# Designing a nanobody against a ParE-like toxin

The target is a type II toxin-antitoxin system ParE-like toxin domain-containing protein from Petrotogaceae.

Target sequence: MGEFSSKTIKELISLINEETSSNSLKLFKNDVKKLKDRNLLLKIFSAVREIKIDYSVGDLKTGDLCGVRTVKINYNNVAYRIAYYVDKPILDSEKVNIMFIHVGSRGNFYKELRDYFRNQKSILKYINNKAI

Starting nanobody, numbered sequentially along the chain: QVQLQESGGGLVQAGGSLRLSCAASGNIFSNRDMGWYRQAPGKEREFVAAIIGPRITLYADSVKGRFTISRDNAKNTVYLQMNSLKPEDTAVYYCASGMGLYWGQGTQVTVSS

This is the structural model for those sequences.
Amino acid sequence: MGEFSSKTIKELISLINEETSSNSLKLFKNDVKKLKDRNLLLKIFSAVREIKIDYSVGDLKTGDLCGVRTVKINYNNVAYRIAYYVDKPILDSEKVNIMFIHVGSRGNFYKELRDYFRNQKSILKYINNKAI
Amino acid sequence: QVQLQESGGGLVQAGGSLRLSCAASGNIFSNRDMGWYRQAPGKEREFVAAIIGPRITLYADSVKGRFTISRDNAKNTVYLQMNSLKPEDTAVYYCASGMGLYWGQGTQVTVSS
């Protein structure tokens, strides 16, 4: 990956802010704020954009995380994952709603995700029953 | 799933030019991150250029000023204009989306001295 110019850095920050301001839960927004590596952020948000185009790219989970989808991203020999869920719109003419939940490294990702849902049981119940 | 098909590779003399094309299937092409990578024999695949969303372009240092990535949304196609080609640019060039989530089959570019 090449170096970024100051103009490119500004544009990347603007794009990230647009993409995190809606369609994201608080945990995801906080996760993004903690990430300082610009190339990692670029790769994460490239995956976010691909998910928005084709939500089926992620693996649909079962069990206690039923309805959650995840995508794996490899960066510098570390696996990262993005968790999201997908709402089907009430009207067939409306776009699906994609909500980003969490991004983190593989070692802690599922523990952190489950810890979040322990404190947000209504969100998890909704995902289990309604997410596609 | 996106499907990617490269074209435009071939044999060219040093100093010459080629334009590679990558046709992409699927909806909402204008927001899709698209890029070019290359792999020379015996080497790892390396980044060449990318268009990130509608407005950000990135280039490897080795190609800055010589290569230009562009997009035609009406045709669902991304291009790599390669000028001032050097023998070191000889490689299989791959189109990718999502910074490497999906790959094309590759097109051979050979630059003779």
């Amino acid at each position: 990956m090449g170096e970024f110019s100051s103009k490119t850095i500004k544009e990347l920050i603007s794009l990230i802010n647009e993409e995190t301001s809606s369609n994201s839960l608080k945990l995801f927004k906080n996760d993004v704020k903690k990430l300082k590596d610009r190339n990692l952020l670029l790769k994460i948000f490239s995956a976010v954009r691909e998910i928005k185009i084709d939500y089926s790219v992620g693996d649909l989970k079962t069990g206690d995380l039923c309805g959650v989808r995840t995508v794996k991203i490899n960066y510098n020999n570390v696996a990262y994952r993005i968790a999201y869920y997908v709402d089907k719109p009430i009207l067939d003419s409306e776009k699906v709603n994609i909500m980003f939940i969490h991004v983190g490294s593989r070692g802690n990702f599922y523990k952190e995700l489950r810890d979040y849902f322990r404190n947000q049981k209504s969100i998890l119940k909704y995902i289990n029953n309604k997410a596609i | 799933q996106v499907q990617l098909q490269e074209s435009g590779g071939g044999l060219v003399q040093a100093g010459g030019s080629l334009r590679l094309s990558c046709a992409a299937s699927g909806n909402i092409f204008s927001n899709r991150d698209m890029g070019w990578y290359r792999q020379a024999p015996g080497k790892e695949r390396e980044f060449v250029a990318a268009i990130i969303g509608p407005r950000i372009t990135l280039y490897a240092d080795s190609v800055k000023g010589r290569f230009t990535i562009s997009r035609d949304n009406a045709k669902n196609t991304v291009y790599l204009q390669m000028n001032s080609l050097k023998p070191e640019d000889t490689a299989v060039y791959y189109c990718a989306s999502g910074m490497g989530l999906y790959w094309g089959q590759g097109t051979q570019v050979t630059v003779s001295s």

Every structure and outcome here is a computed prediction, with nothing measured in a lab.

## 1. D33I+M99L

Problem: The binder's D33 (CDR1) hydrogen-bonds to target S46 and forms a salt bridge with R49, while M99 (CDR3) meets S46 through side chain and backbone. Is D33I+M99L predicted to be affinity-enhancing, affinity-reducing or affinity-neutral?

Solution: Strongly affinity-reducing, by prediction. The model cannot place this mutant reliably. Losing the aspartate's charge is a plausible cause, but neither mutation is tested alone.

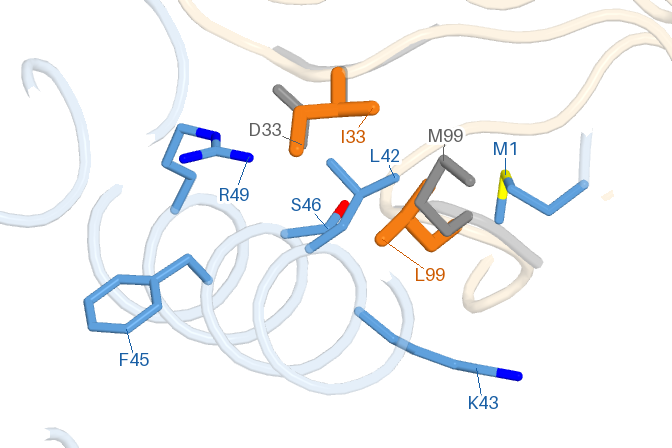
D33I+M99L laid onto the earlier design's pose near target S46 and R49, with old side chains gray, new ones orange and target residues blue. Each close-up shows one of several predicted models, with close polar atoms joined by dashes; the text follows the consensus of the predictions, so the two can differ.

## 2. R32K

Problem: In CDR1, R32 forms a salt bridge with target E50 and rests against I53. Is R32K expected to increase affinity?

Solution: No, a large decrease is expected, and no dependable pose emerges. Lysine keeps the charge, so arginine's longer reach and flat guanidinium group probably matter.

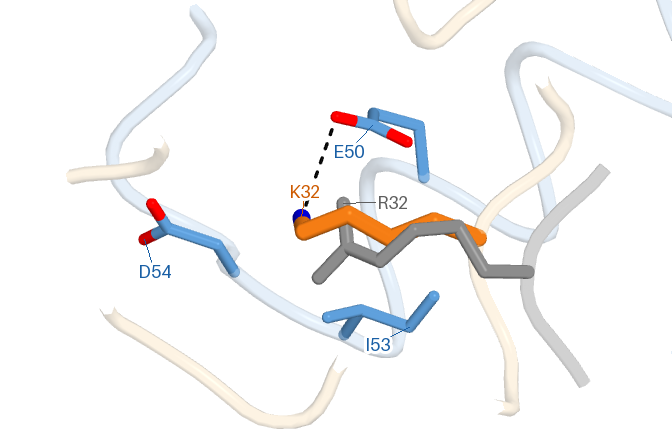
R32K beside target E50, I53 and D54.

## 3. G98N

Problem: The backbone of G98, in CDR3, hydrogen-bonds to target E50. Is G98N predicted to bind better than, worse than or the same as the working design?

Solution: Much worse in the model, which leaves the binder's placement uncertain. The loop may need glycine's small size or backbone freedom.

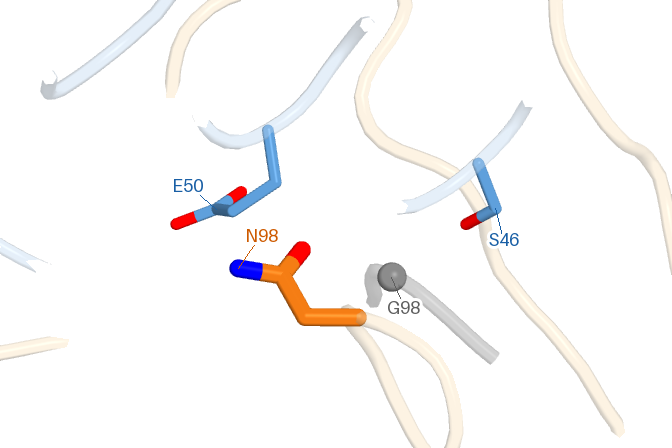
G98N near target S46 and E50.

## 4. N31R+I56N

Problem: N31 (CDR1) only grazes target R49 and I53, and I56 (CDR2) lies against E11 and L12. Would you predict N31R+I56N to enhance affinity, reduce it or leave it unchanged?

Solution: It enhances predicted affinity, and this mutant becomes the working design. The pose shifts: R31 settles against target I53, N56 meets F4, and L101 reaches V57, while L58 leaves F4. Arginine's long chain may cover I53 better, though either mutation could drive the gain.

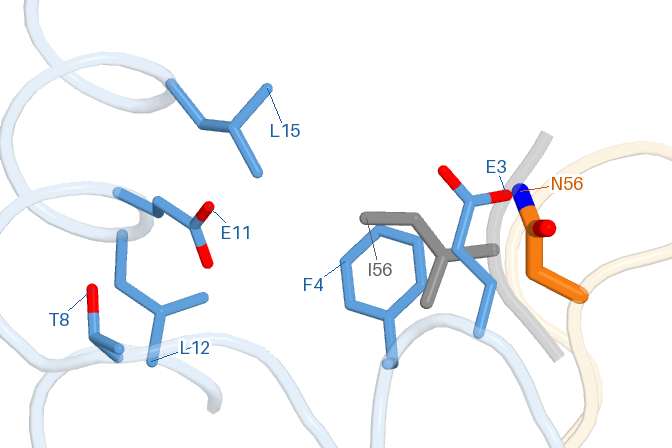
I56N with target F4, E11 and L12.

## 5. Y102K

Problem: In the shifted pose, Y102 (CDR3) touches target E50 and V57 and hydrogen-bonds to D54. Is Y102K expected to raise affinity?

Solution: Yes, an increase is expected, and Y102K is carried forward. K102 retains only the V57 contact, and the binder's Q1 trades a hydrogen bond with target D54 for one with the S56 backbone. A positive charge may suit the acidic neighborhood, although no salt bridge appears.

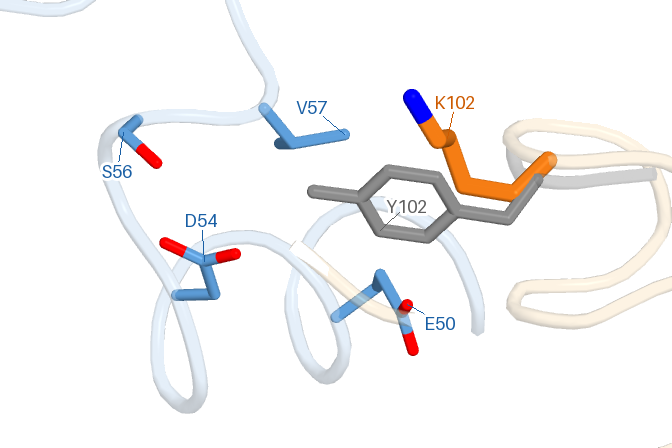
Y102K among target E50, D54, S56 and V57.

## 6. I52L+S97N

Problem: I52 (CDR2) now sits against target F4, and S97 (CDR3) hydrogen-bonds to E50. How does I52L+S97N compare with the working design in predicted binding: better, worse or the same?

Solution: Far worse, the model says. Both contacts survive, but the binder's R31 loses a backbone hydrogen bond to target R49, and L101 leaves V57. Altered shape at either position may nudge the loops out of place.

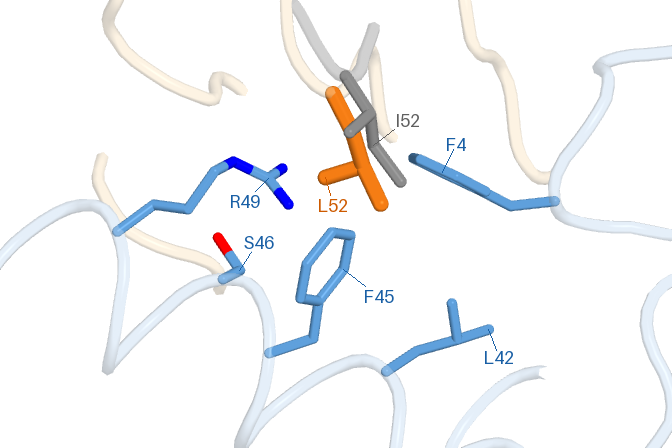
I52L near target F4, L42 and F45.

## 7. R32K+T57S

Problem: R32 still holds target E50 and I53, while T57 (CDR2) hydrogen-bonds to target G2, backbone to backbone. Classify the predicted effect of R32K+T57S: affinity-enhancing, affinity-reducing or affinity-neutral?

Solution: Sharply affinity-reducing in the prediction. K32 keeps the salt bridge and the I53 contact, but S57 has no lasting hold on the target. The binder's Q1, R31 and L101 also lose their links to S56, R49 and V57, respectively. Mutant 2 makes lysine a suspect, though S57 may contribute.

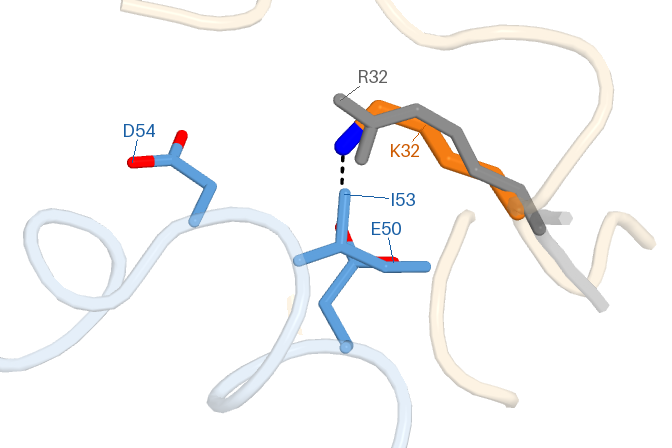
R32K facing target E50 and I53.

## 8. T57Y+S97Y

Problem: T57 bonds to the target's G2 backbone, and S97 to E50. Should we expect higher affinity from T57Y+S97Y?

Solution: No, a steep drop is expected. Y57 loses its hold on G2, and Y97 leans on E50 without the hydrogen bond. The binder's L58 moves from target S5 to L42, and Q1 and L101 lose contacts too. One or both rings may be too bulky.

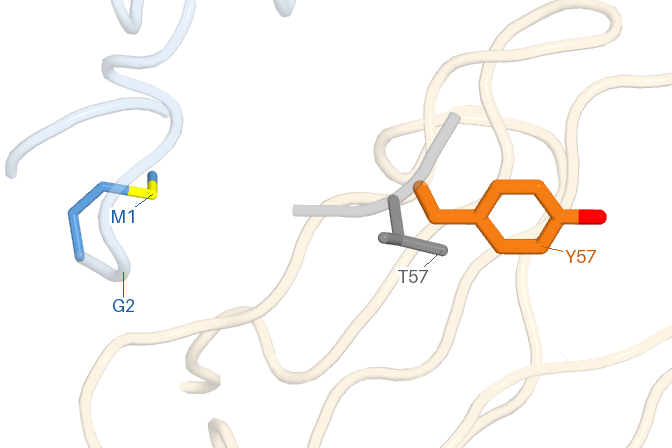
T57Y beside target M1 and G2.

## 9. I52V+M99Y

Problem: I52 touches target F4, while M99 lies along helix residues L42, K43 and S46, its backbone bonding to K43. Is I52V+M99Y predicted to bind better than the working design, worse or the same?

Solution: Predicted binding is far worse, with no trustworthy pose. Valine may fall short of F4, or a rigid tyrosine may fit the helix less well than flexible methionine.

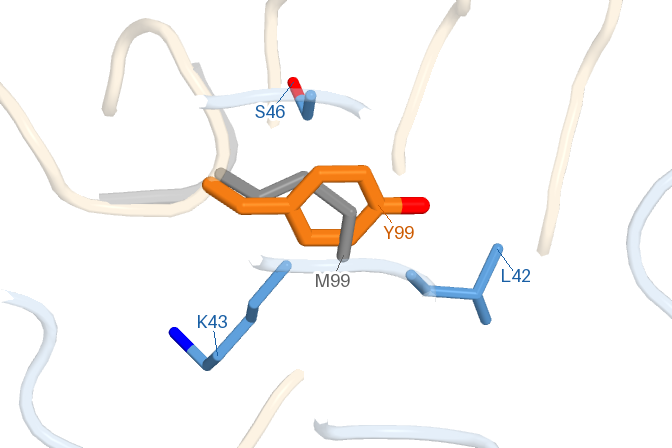
M99Y with target L42, K43 and S46.

## 10. D33I+M99L

Problem: In the current working design, D33 bonds to target S46 and R49, and M99 covers L42, K43 and S46. On this background, is D33I+M99L predicted to enhance affinity, reduce it or be neutral?

Solution: It greatly reduces predicted affinity. L99 preserves methionine's contacts and adds a backbone bond to S46, as does G98. I33 touches F45 and S46 but forfeits the hydrogen bond and salt bridge, while I28 leaves target I53 and L101 leaves V57. This points toward D33I without isolating it.

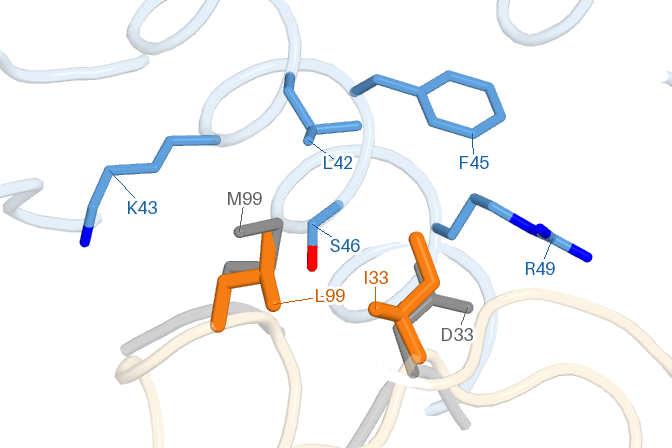
D33I+M99L along target L42, K43, F45, S46 and R49.

## 11. G98H+L101V

Problem: G98 now just brushes target K43, S46, A47 and E50, and its CDR3 neighbor L101 contacts A47, E50 and V57. Is G98H+L101V expected to strengthen binding?

Solution: No, much weaker binding is expected, and the model finds no convincing placement. Replacing glycine is the likelier problem given mutant 3, but valine's shorter reach could also hurt.

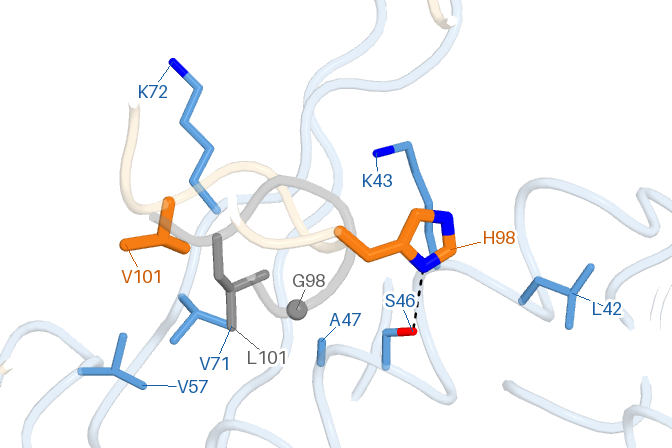
G98H+L101V near target S46, A47, V57 and V71.

## 12. G53A+L101I

Problem: The binder's G53 (CDR2) makes faint contact with target R49, and L101 rests on A47, E50 and V57. Does G53A+L101I come out better, worse or the same as the working design in predicted binding?

Solution: Better, by prediction, so both mutations are kept. A53 forms a backbone hydrogen bond to R49 as R31 loses its own. I101 keeps leucine's partners and adds V71, on a target strand. Isoleucine's branching may fit this largely hydrophobic patch more fully, though alanine could equally account for the gain.

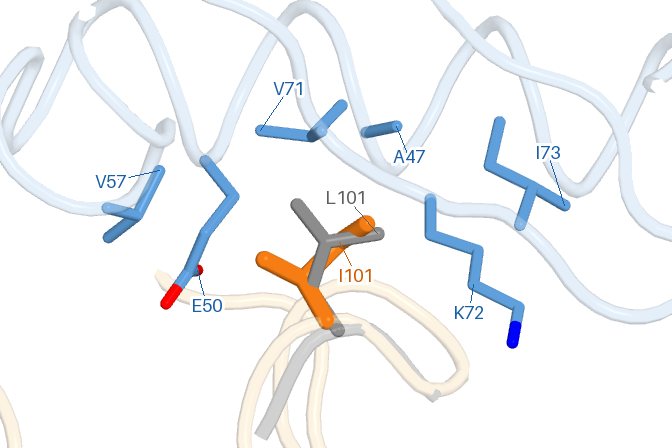
L101I among target A47, E50, V57 and V71.

## 13. G98S

Problem: G98 still only skims the target helix at K43, S46, A47 and E50. Which label fits the prediction for G98S: affinity-enhancing, affinity-reducing or affinity-neutral?

Solution: Affinity-reducing in the model, by a wide margin. Serine hydrogen-bonds to E50 and the S46 backbone, so the contacts do not explain the loss. As with asparagine, even a modest side chain may strain a loop that relies on glycine.

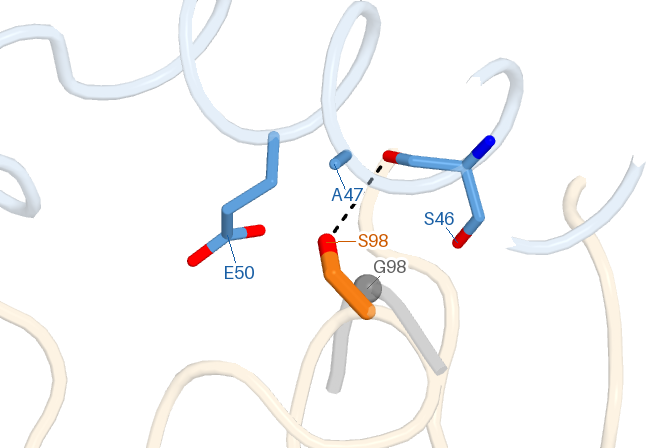
G98S beside target S46, A47 and E50.

## 14. A53H+G98Y

Problem: The backbone of A53 bonds to target R49, while G98 lightly touches the helix between K43 and E50. Is an affinity increase expected from A53H+G98Y?

Solution: No, a large decrease is expected. H53 loses the bond and merely grazes F4 and R49. Y98 engages K43 and S46, but S97 loses its bond to E50, Q1 its bond to S56, and M99 slides from L42 toward A47. Added bulk probably displaces the loops, with either mutation a possible cause.

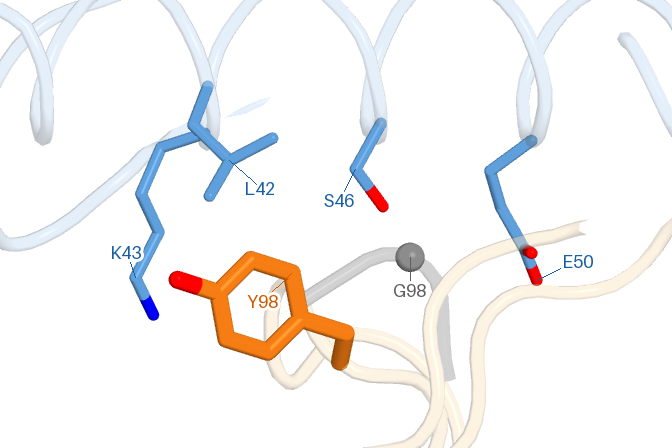
G98Y against target K43, S46 and E50.

## 15. N27E+I28K

Problem: In CDR1, N27 has no persistent target partner, and I28 touches target I53. Is N27E+I28K predicted to bind better than, worse than or the same as the working design?

Solution: Better in the model, and both mutations are carried forward. K28 keeps the I53 contact, presumably through its hydrocarbon stem, and E27 just brushes the same residue. These small contact changes do not explain the gain.

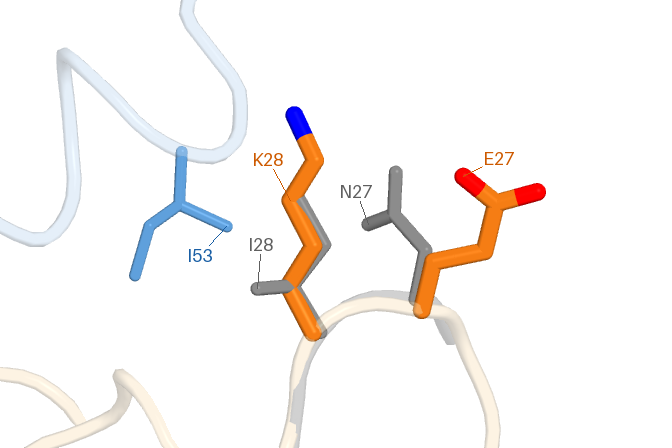
N27E+I28K next to target I53.

## What this target wants

Mutant 15 is the best design overall, carrying N27E+I28K+N31R+G53A+I56N+L101I+Y102K. Its modelled interface is confident, and its predicted binding is far better than the starting design's.

Final sequence: QVQLQESGGGLVQAGGSLRLSCAASGEKFSRRDMGWYRQAPGKEREFVAAIIAPRNTLYADSVKGRFTISRDNAKNTVYLQMNSLKPEDTAVYYCASGMGIKWGQGTQVTVSS

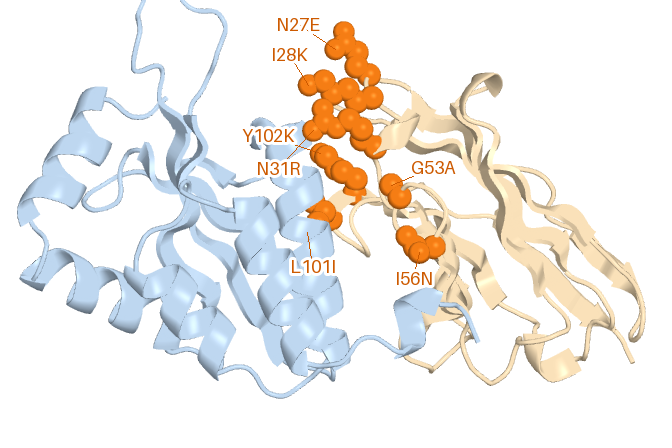
The final complex, with the target pale blue, the binder pale orange and side chains that differ from the start as orange spheres.

The predictions favor complementary charges along the target helix: binder R32 for E50, and D33 for R49 and S46, with a small S97 also bonding to E50. Long side chains at binder positions 28, 31 and 32 cover target I53.

Around that polar center, they favor well-fitted hydrophobic groups: M99 along target L42, K43 and S46, I101 against A47, V57 and V71, and I52 and L58 at F4. Polar residues suit the edges, with N56 beside F4 and K102 beside V57, while a small A53 offers its backbone to R49.

The clearest things to avoid, by prediction, are replacing G98 and swapping R32 for lysine. Bulky rings at 53, 57, 97 and 99 and a hydrophobe at 33 also look unfavorable, though each appears only alongside another mutation.